User: A tryptophan in a loop marks this site on the target, UPF0301 protein TOL_0268 from Gammaproteobacteria. How does the starting minibinder meet it?

Target sequence: MKEIKSLRNHLLIAMPQLEDTWFAGTVTYMCEHNQDGAMGVVLNRPLDLDFAEVCDQLEIPRLPSVNAEILCGGPVSQENGFILHREQGNWESTLNVTEQAHLTSSKDILEAIATGAGPRHYLLGLGYAGWSAQQLDKELRENSWITLEATPELIFETDIHDLYNIALSTLGISAEFLSSDAGHA

Starting binder: MSLREEFREIRRRSGSGAELREAAERVKNPFLRKVLRSKAKYFSPRRESHYEYRLPFAAGDQFDLLDARSR

Backbone model:
């Protein structure tokens, strides 16, 4: 079946025309993109929640030395966790995006992380971003997003506060150029 | 009303970060208040509805911040 160019394992970098939307300034990792729609997790939006507080709320034992930043992964299902991780494991609810990128939503991975037995490289997000059939394709035609094929290093080893600019820089694009009105001409 | 139900109701009724932040201040449960304050950090100036993609995850012991503590 030959149809759309899949953006699975790509980053979506929000263009300035998204400034009035939830997605302003975001970098989103795409876990799925097919005929039925698309799904991804935002990587560069930290929340003001402590890992210890999350573990306490869920009654998960935590080693005091274990900490993790909590991210806002998207506007959908924000009470649920979606953990993007590099090393494959045996978790109850996992979508395997690539050999080095996996998305797990079951509590078992969080329990493992809290005790130091989880994957070595992970991002813990609450919520996800979803697109209906052809919605992302339409947004791409409208130049709402710049796309970049992701690497594990970009996903897991890049400071989230620098990720937007680093992703653009990887493409040879400056953020100043994007925000110029001249960029629309 | 469970914490999850309260969270979803507040989210549905709040069209902006400012409205969400204001609603968070009226919430009794301290953890839910902090979750809502944190979510209000990333707001849109206009009302949004977002697509719920059908995830290929099996039913199971899902990571749900609000499940066990609302009883």
């Amino acid at each position: 079946m030959k149809e759309i160019k899949s953006l699975r394992n790509h980053l979506l970098i929000a263009m300035p025309q998204l400034e009035d939307t939830w997605f302003a300034g975001t970098v989103t990792y795409m876990c799925e993109h097919n005929q039925d729609g698309a799904m991804g997790v935002v990587l560069n939006r930290p929340l003001d929640l402590d890992f210890a507080e999350v573990c306490d709320q869920l009654e998960i034992p935590r080693l005091p030395s274990v900490n993790a930043e909590i991210l806002c992964g998207g506007p959908v299902s924000q009470e649920n966790g979606f953990i993007l991780h590099r090393e494959q494991g045996n978790w109850e609810s996992t979508l395997n995006v690539t050999e080095q990128a996996h998305l797990t939503s079951s509590k078992d991975i969080l329990e493992a992380i809290a005790t130091g037995a989880g994957p070595r490289h992970y991002l813990l997000g609450l919520g996800y971003a979803g697109w209906s059939a052809q919605q992302l394709d339409k947004e791409l035609r409208e130049n709402s997003w710049i796309t970049l094929e992701a690497t594990p290093e970009l996903i897991f080893e890049t400071d989230i506060h620098d990720l937007y600019n680093i992703a653009l820089s990887t493409l040879g694009i400056s953020a100043e150029f994007l925000s110029s009105d001249a960029g629309h001409a | 009303m469970s914490l999850r139900e309260e969270f979803r109701e507040i989210r549905r009724r709040s069209g902006s970060g400012a409205e969400l932040r204001e609603a968070a201040e009226r919430v009794k449960n301290p953890f839910l208040r902090k979750v809502l304050r944190s979510k209000a950090k990333y707001f849109s100036p206009r009302r949004e509805s977002h697509y719920e993609y059908r995830l290929p995850f099996a039913a199971g012991d899902q990571f749900d911040l609000l499940d066990a503590r609302s009883r």

Expert: That tryptophan is target W22. Two binder helices rest on the target, and a long binder loop passes W22 before continuing across several target strands. Every structure and outcome here is computed by a prediction model, and none comes from a binding measurement.

User: What happens with Y42R and E48R in that binder loop?

Expert: The pair is predicted to impair binding severely. Binder Y42 and E48 both hydrogen-bond to target W22, and the tyrosine also lies against target R45, P46, L47 and C72. The model cannot place the mutant reliably, so its contacts are unknown, and neither mutation can be blamed alone.

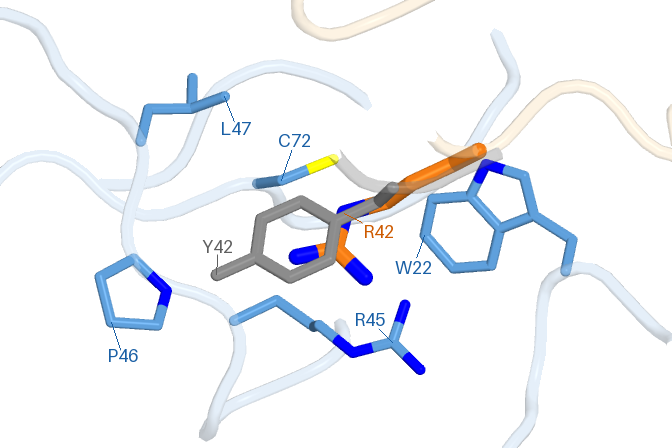
Y42R beside target W22, R45, P46, L47 and C72, with the old side chain gray, the new one orange and target residues blue. Dashes in these pictures mark polar contacts in a single prediction; the discussion ignores those that don't recur across predictions.

User: How about F31Y in the third helix with Y53A in the loop?

Expert: Predicted binding is about the same, so the starting design remains the running best. Binder residue 31 keeps target Q57 and trades E53 for V54. Alanine retains target M39 and the backbone hydrogen bond to Y128, but loses E32, G37, A38 and the bond to N34. One mutation may be offsetting the other.

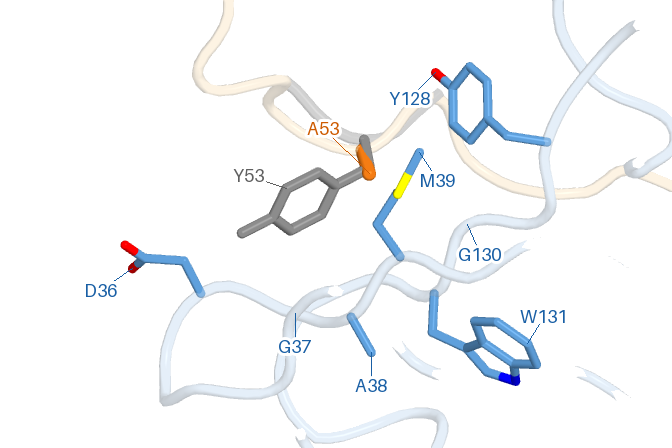
Y53A with target G37, A38, M39 and Y128.

User: And Y53M alone?

Expert: This mutant is a poorer predicted binder. Methionine still covers target G37, A38 and M39, but the hydrogen bonds to N34 and Y128 disappear. A flexible, nonpolar chain seems an incomplete substitute for tyrosine here.

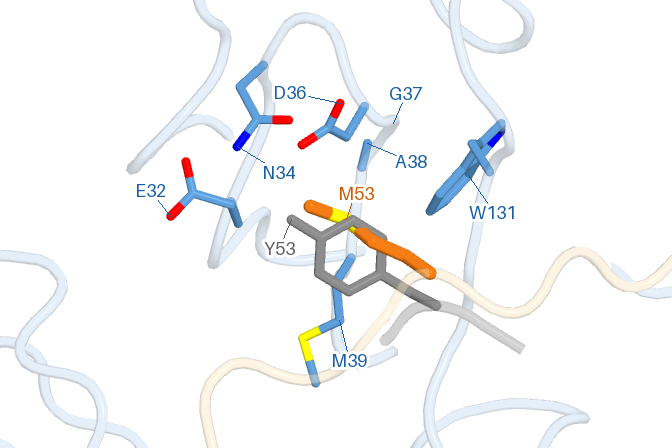
Y53M among target E32, N34, G37, A38 and M39.

User: What do F43P and D64N do in the loop?

Expert: The modelled interface improves, and this mutant becomes the running best. Binder F43 has no stable target contact, while proline grazes target W22. Binder residue 64 goes from brushing target E79 to resting against it. Proline may stiffen the loop and asparagine may relieve repulsion between two acids, but their effects cannot be separated.

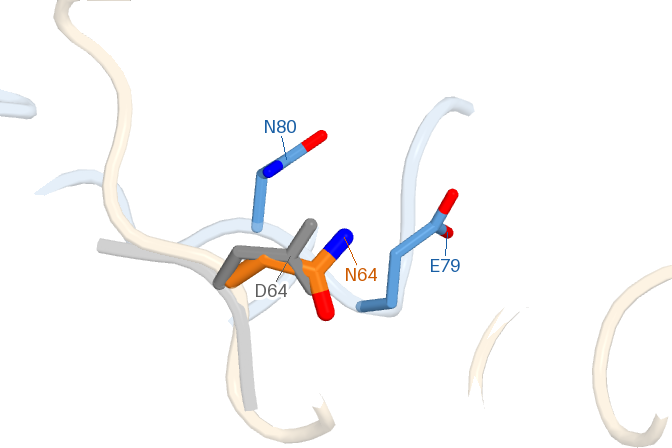
D64N next to target E79 and N80.

User: On that background, what about Y53F?

Expert: It is predicted to diminish binding. In the running best, binder Y53 hydrogen-bonds to both target E32 and N34. Phenylalanine keeps most of the packing and the backbone bond to target Y128 but loses those two bonds, suggesting that a ring here benefits from its hydroxyl.

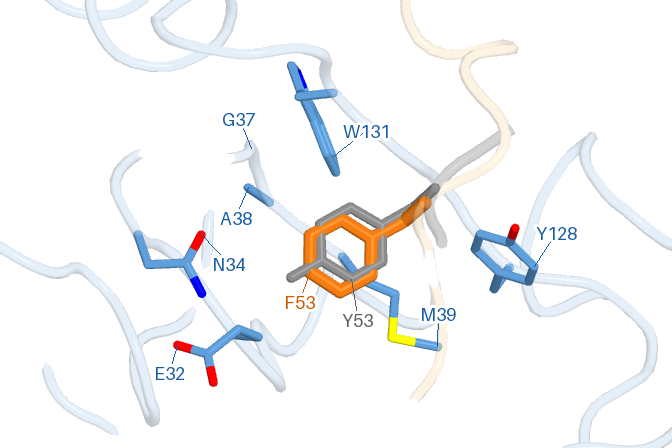
Y53F with target E32, N34, M39 and Y128.

User: And Y53Q?

Expert: The mutant is much less likely to bind, by the model. Glutamine only skims target G37, A38, Y128 and their neighbours, keeping none of tyrosine's hydrogen bonds. Polarity alone apparently does not fit this spot, though lost contacts cannot be the whole explanation, given the tolerated double mutant with alanine.

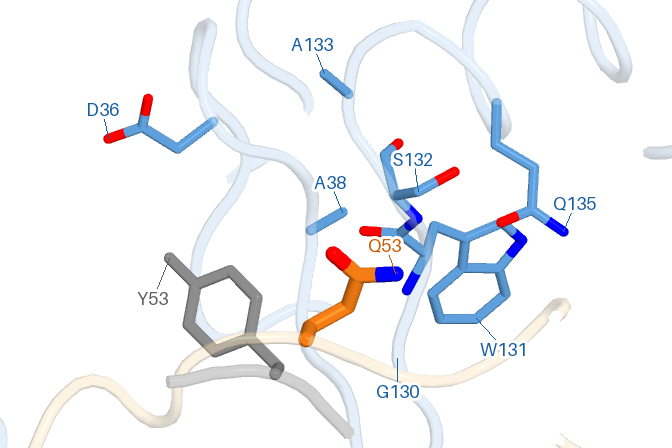
Y53Q near target D36, A38, G130 and W131.

User: How do the loop mutations L55P and A68R fare together?

Expert: The modelled interface deteriorates sharply. Proline keeps target M39 and Y128 but loses leucine's contact with F82. Arginine gains a salt bridge to target E59, while giving up alanine's contact with L58 and backbone bond to K107. Either mutation could be responsible, and the new charge pair does not rescue the combination.

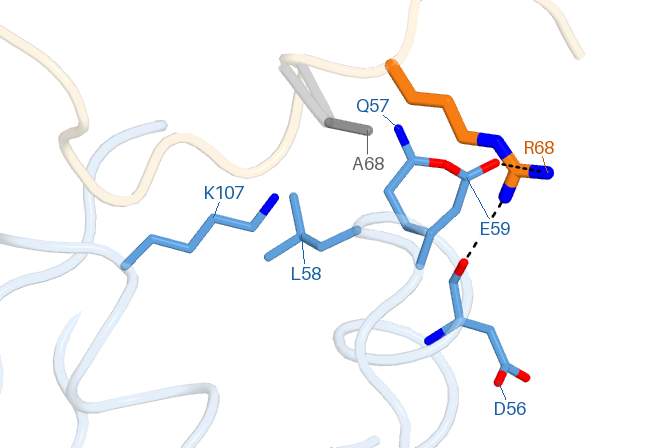
A68R beside target L58, E59 and K107.

User: What does P45I do?

Expert: It is predicted to impair binding. Binder P45 sits in the loop against target D20 and T21, whereas isoleucine meets W22 instead. Proline's constrained backbone may help hold a shape that suits this target loop.

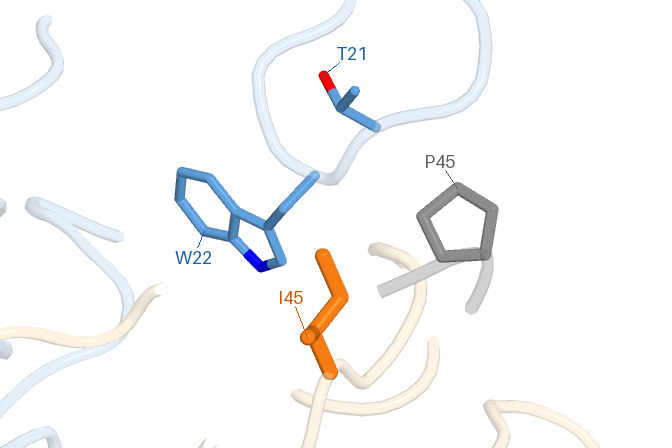
P45I near target T21 and W22, with the old binder overlaid on the new pose.

User: What about E52M, further along the loop?

Expert: The result is a poorer predicted binder. Both side chains touch target V76, so that contact does not explain it. Elsewhere, binder P45 leaves target D20 and T21 for W22, hinting at a shift in the loop.

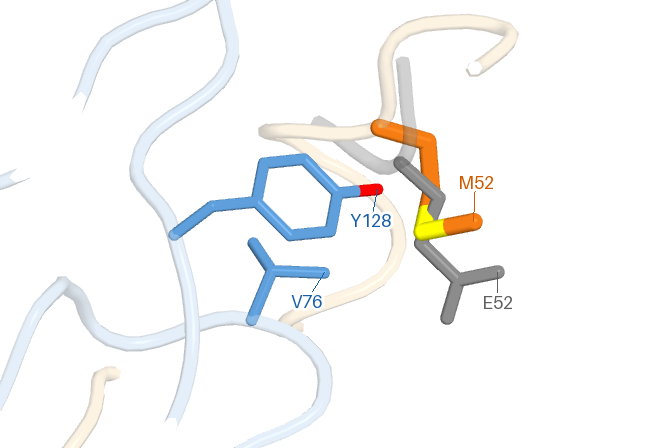
E52M with target V76 and Y128.

User: And Q62H?

Expert: By the model, this mutant is less likely to bind. The binder's loop glutamine rests against target S105, and histidine hydrogen-bonds to it instead. That local exchange gives no clear reason for the decline.

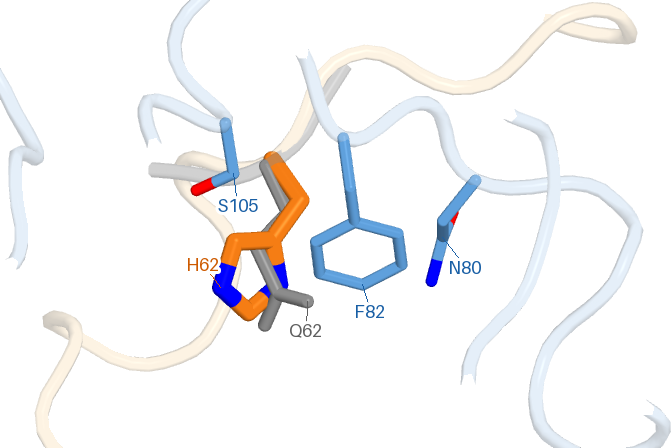
Q62H near target N80, F82 and S105.

User: Back in the third helix, what happens with F31Q?

Expert: It is predicted to diminish binding greatly. Phenylalanine spans E53, V54 and Q57 on a target helix, while glutamine reaches only Q57. Since tyrosine is tolerated in the earlier double mutant, a broad aromatic face probably suits this contact between helices.

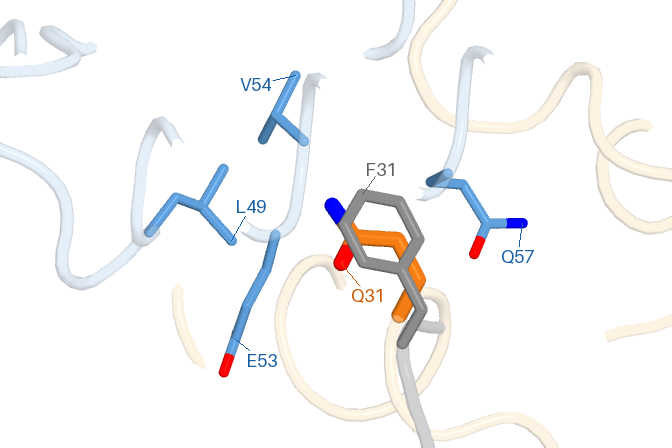
F31Q facing target L49, E53, V54 and Q57.

User: How does S44I in the loop fare?

Expert: It is predicted to boost binding and joins F43P and D64N in the running best. Serine hardly reaches target W22, whereas isoleucine lies against both W22 and P75. The branched hydrocarbon plausibly gives those two rings a nonpolar partner.

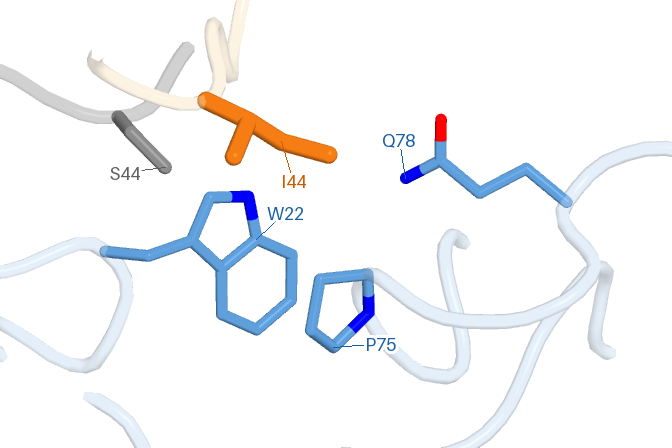
S44I with target W22, P75 and Q78.

User: What about I44D at the same position?

Expert: The modelled interface deteriorates. Aspartate keeps target W22 but loses P75. As with serine, a short polar side chain seems less suited to this patch than isoleucine.

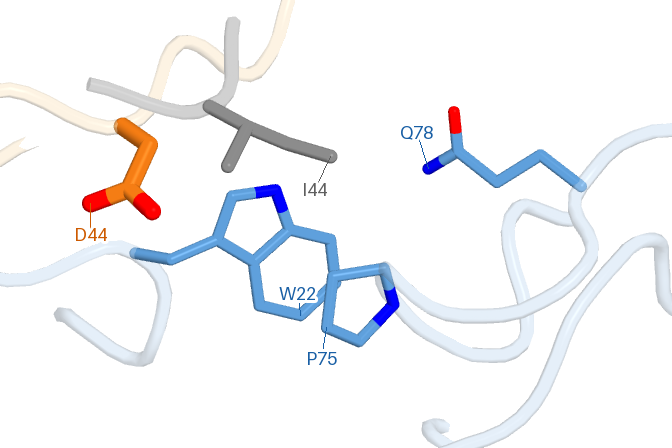
I44D beside target W22, P75 and Q78.

User: And Y42I?

Expert: This is a far poorer predicted binder. Isoleucine still touches target W22, L47 and C72, but loses R45, P46 and the hydrogen bonds to W22 and the P46 backbone. The position appears to need tyrosine's reach and hydrogen bonding as well as nonpolar bulk.

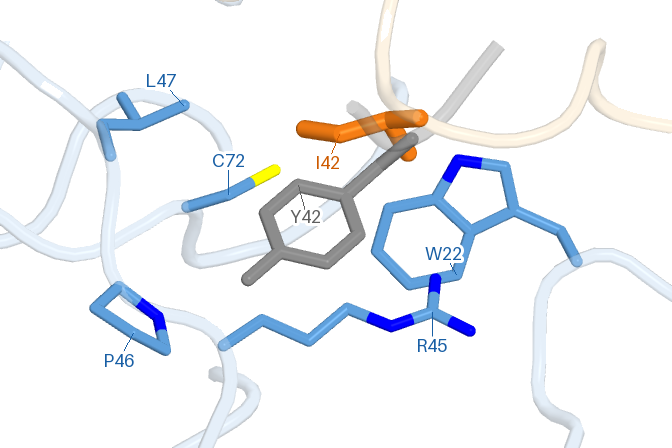
Y42I among target W22, R45, P46, L47 and C72.

User: What do K39E and K41R do in the third helix?

Expert: Together they are predicted to impair binding. Glutamate still touches target Q78, but loses lysine's hydrogen bond to that backbone and its contact with L47. Arginine bonds to the target P46 backbone and forms a salt bridge with D48, where lysine makes only glancing contact. The losses at binder position 39 may outweigh these gains, though neither mutation is isolated.

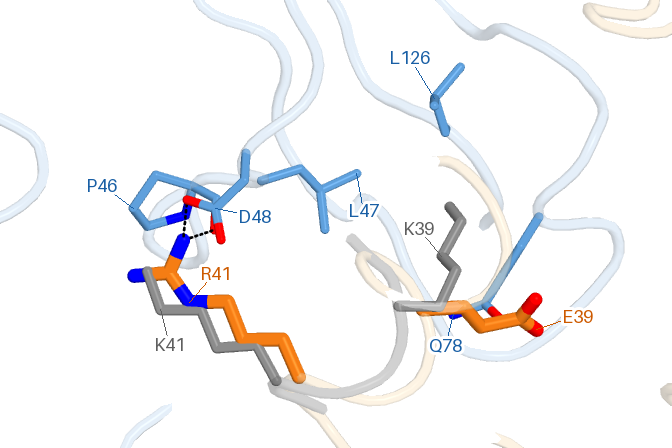
K39E and K41R with target P46, L47, D48 and Q78.

User: Which design comes out best overall?

Expert: The one carrying F43P, S44I and D64N. It is a far better predicted binder than the start, and its interface is modelled with confidence.

Final binder: MSLREEFREIRRRSGSGAELREAAERVKNPFLRKVLRSKAKYPIPRRESHYEYRLPFAAGDQFNLLDARSR

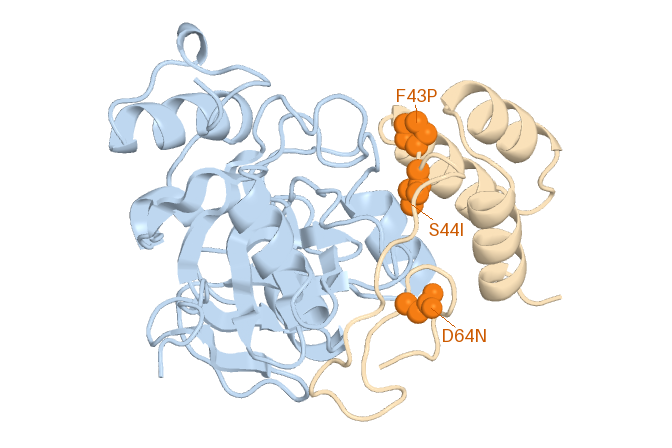
The whole final complex, with the target pale blue, the binder pale orange and side chains that differ from the start as orange spheres.

User: So what does this target want from a binder?

Expert: The predictions favor aromatic side chains at three binder positions: tyrosine at 42 against target W22 and the R45 to L47 stretch, tyrosine at 53 bonding to target E32 and N34, and a ring at 31 against the target helix. They also favor nonpolar isoleucine at binder 44, meeting target W22 and P75, along with proline at binder 45 and the pairing of binder P43 with N64.

Binder L55, F57, F63 and L65 supply further hydrophobic packing in the model, although the last three are never varied. Binder E52 and Q62 do better than their replacements, for unclear reasons.

The predictions argue against isoleucine at binder 42, glutamine at 31, aspartate at 44, and methionine, phenylalanine or glutamine at 53. They also disfavor gaining a salt bridge in mutants that give up existing packing and backbone hydrogen bonds.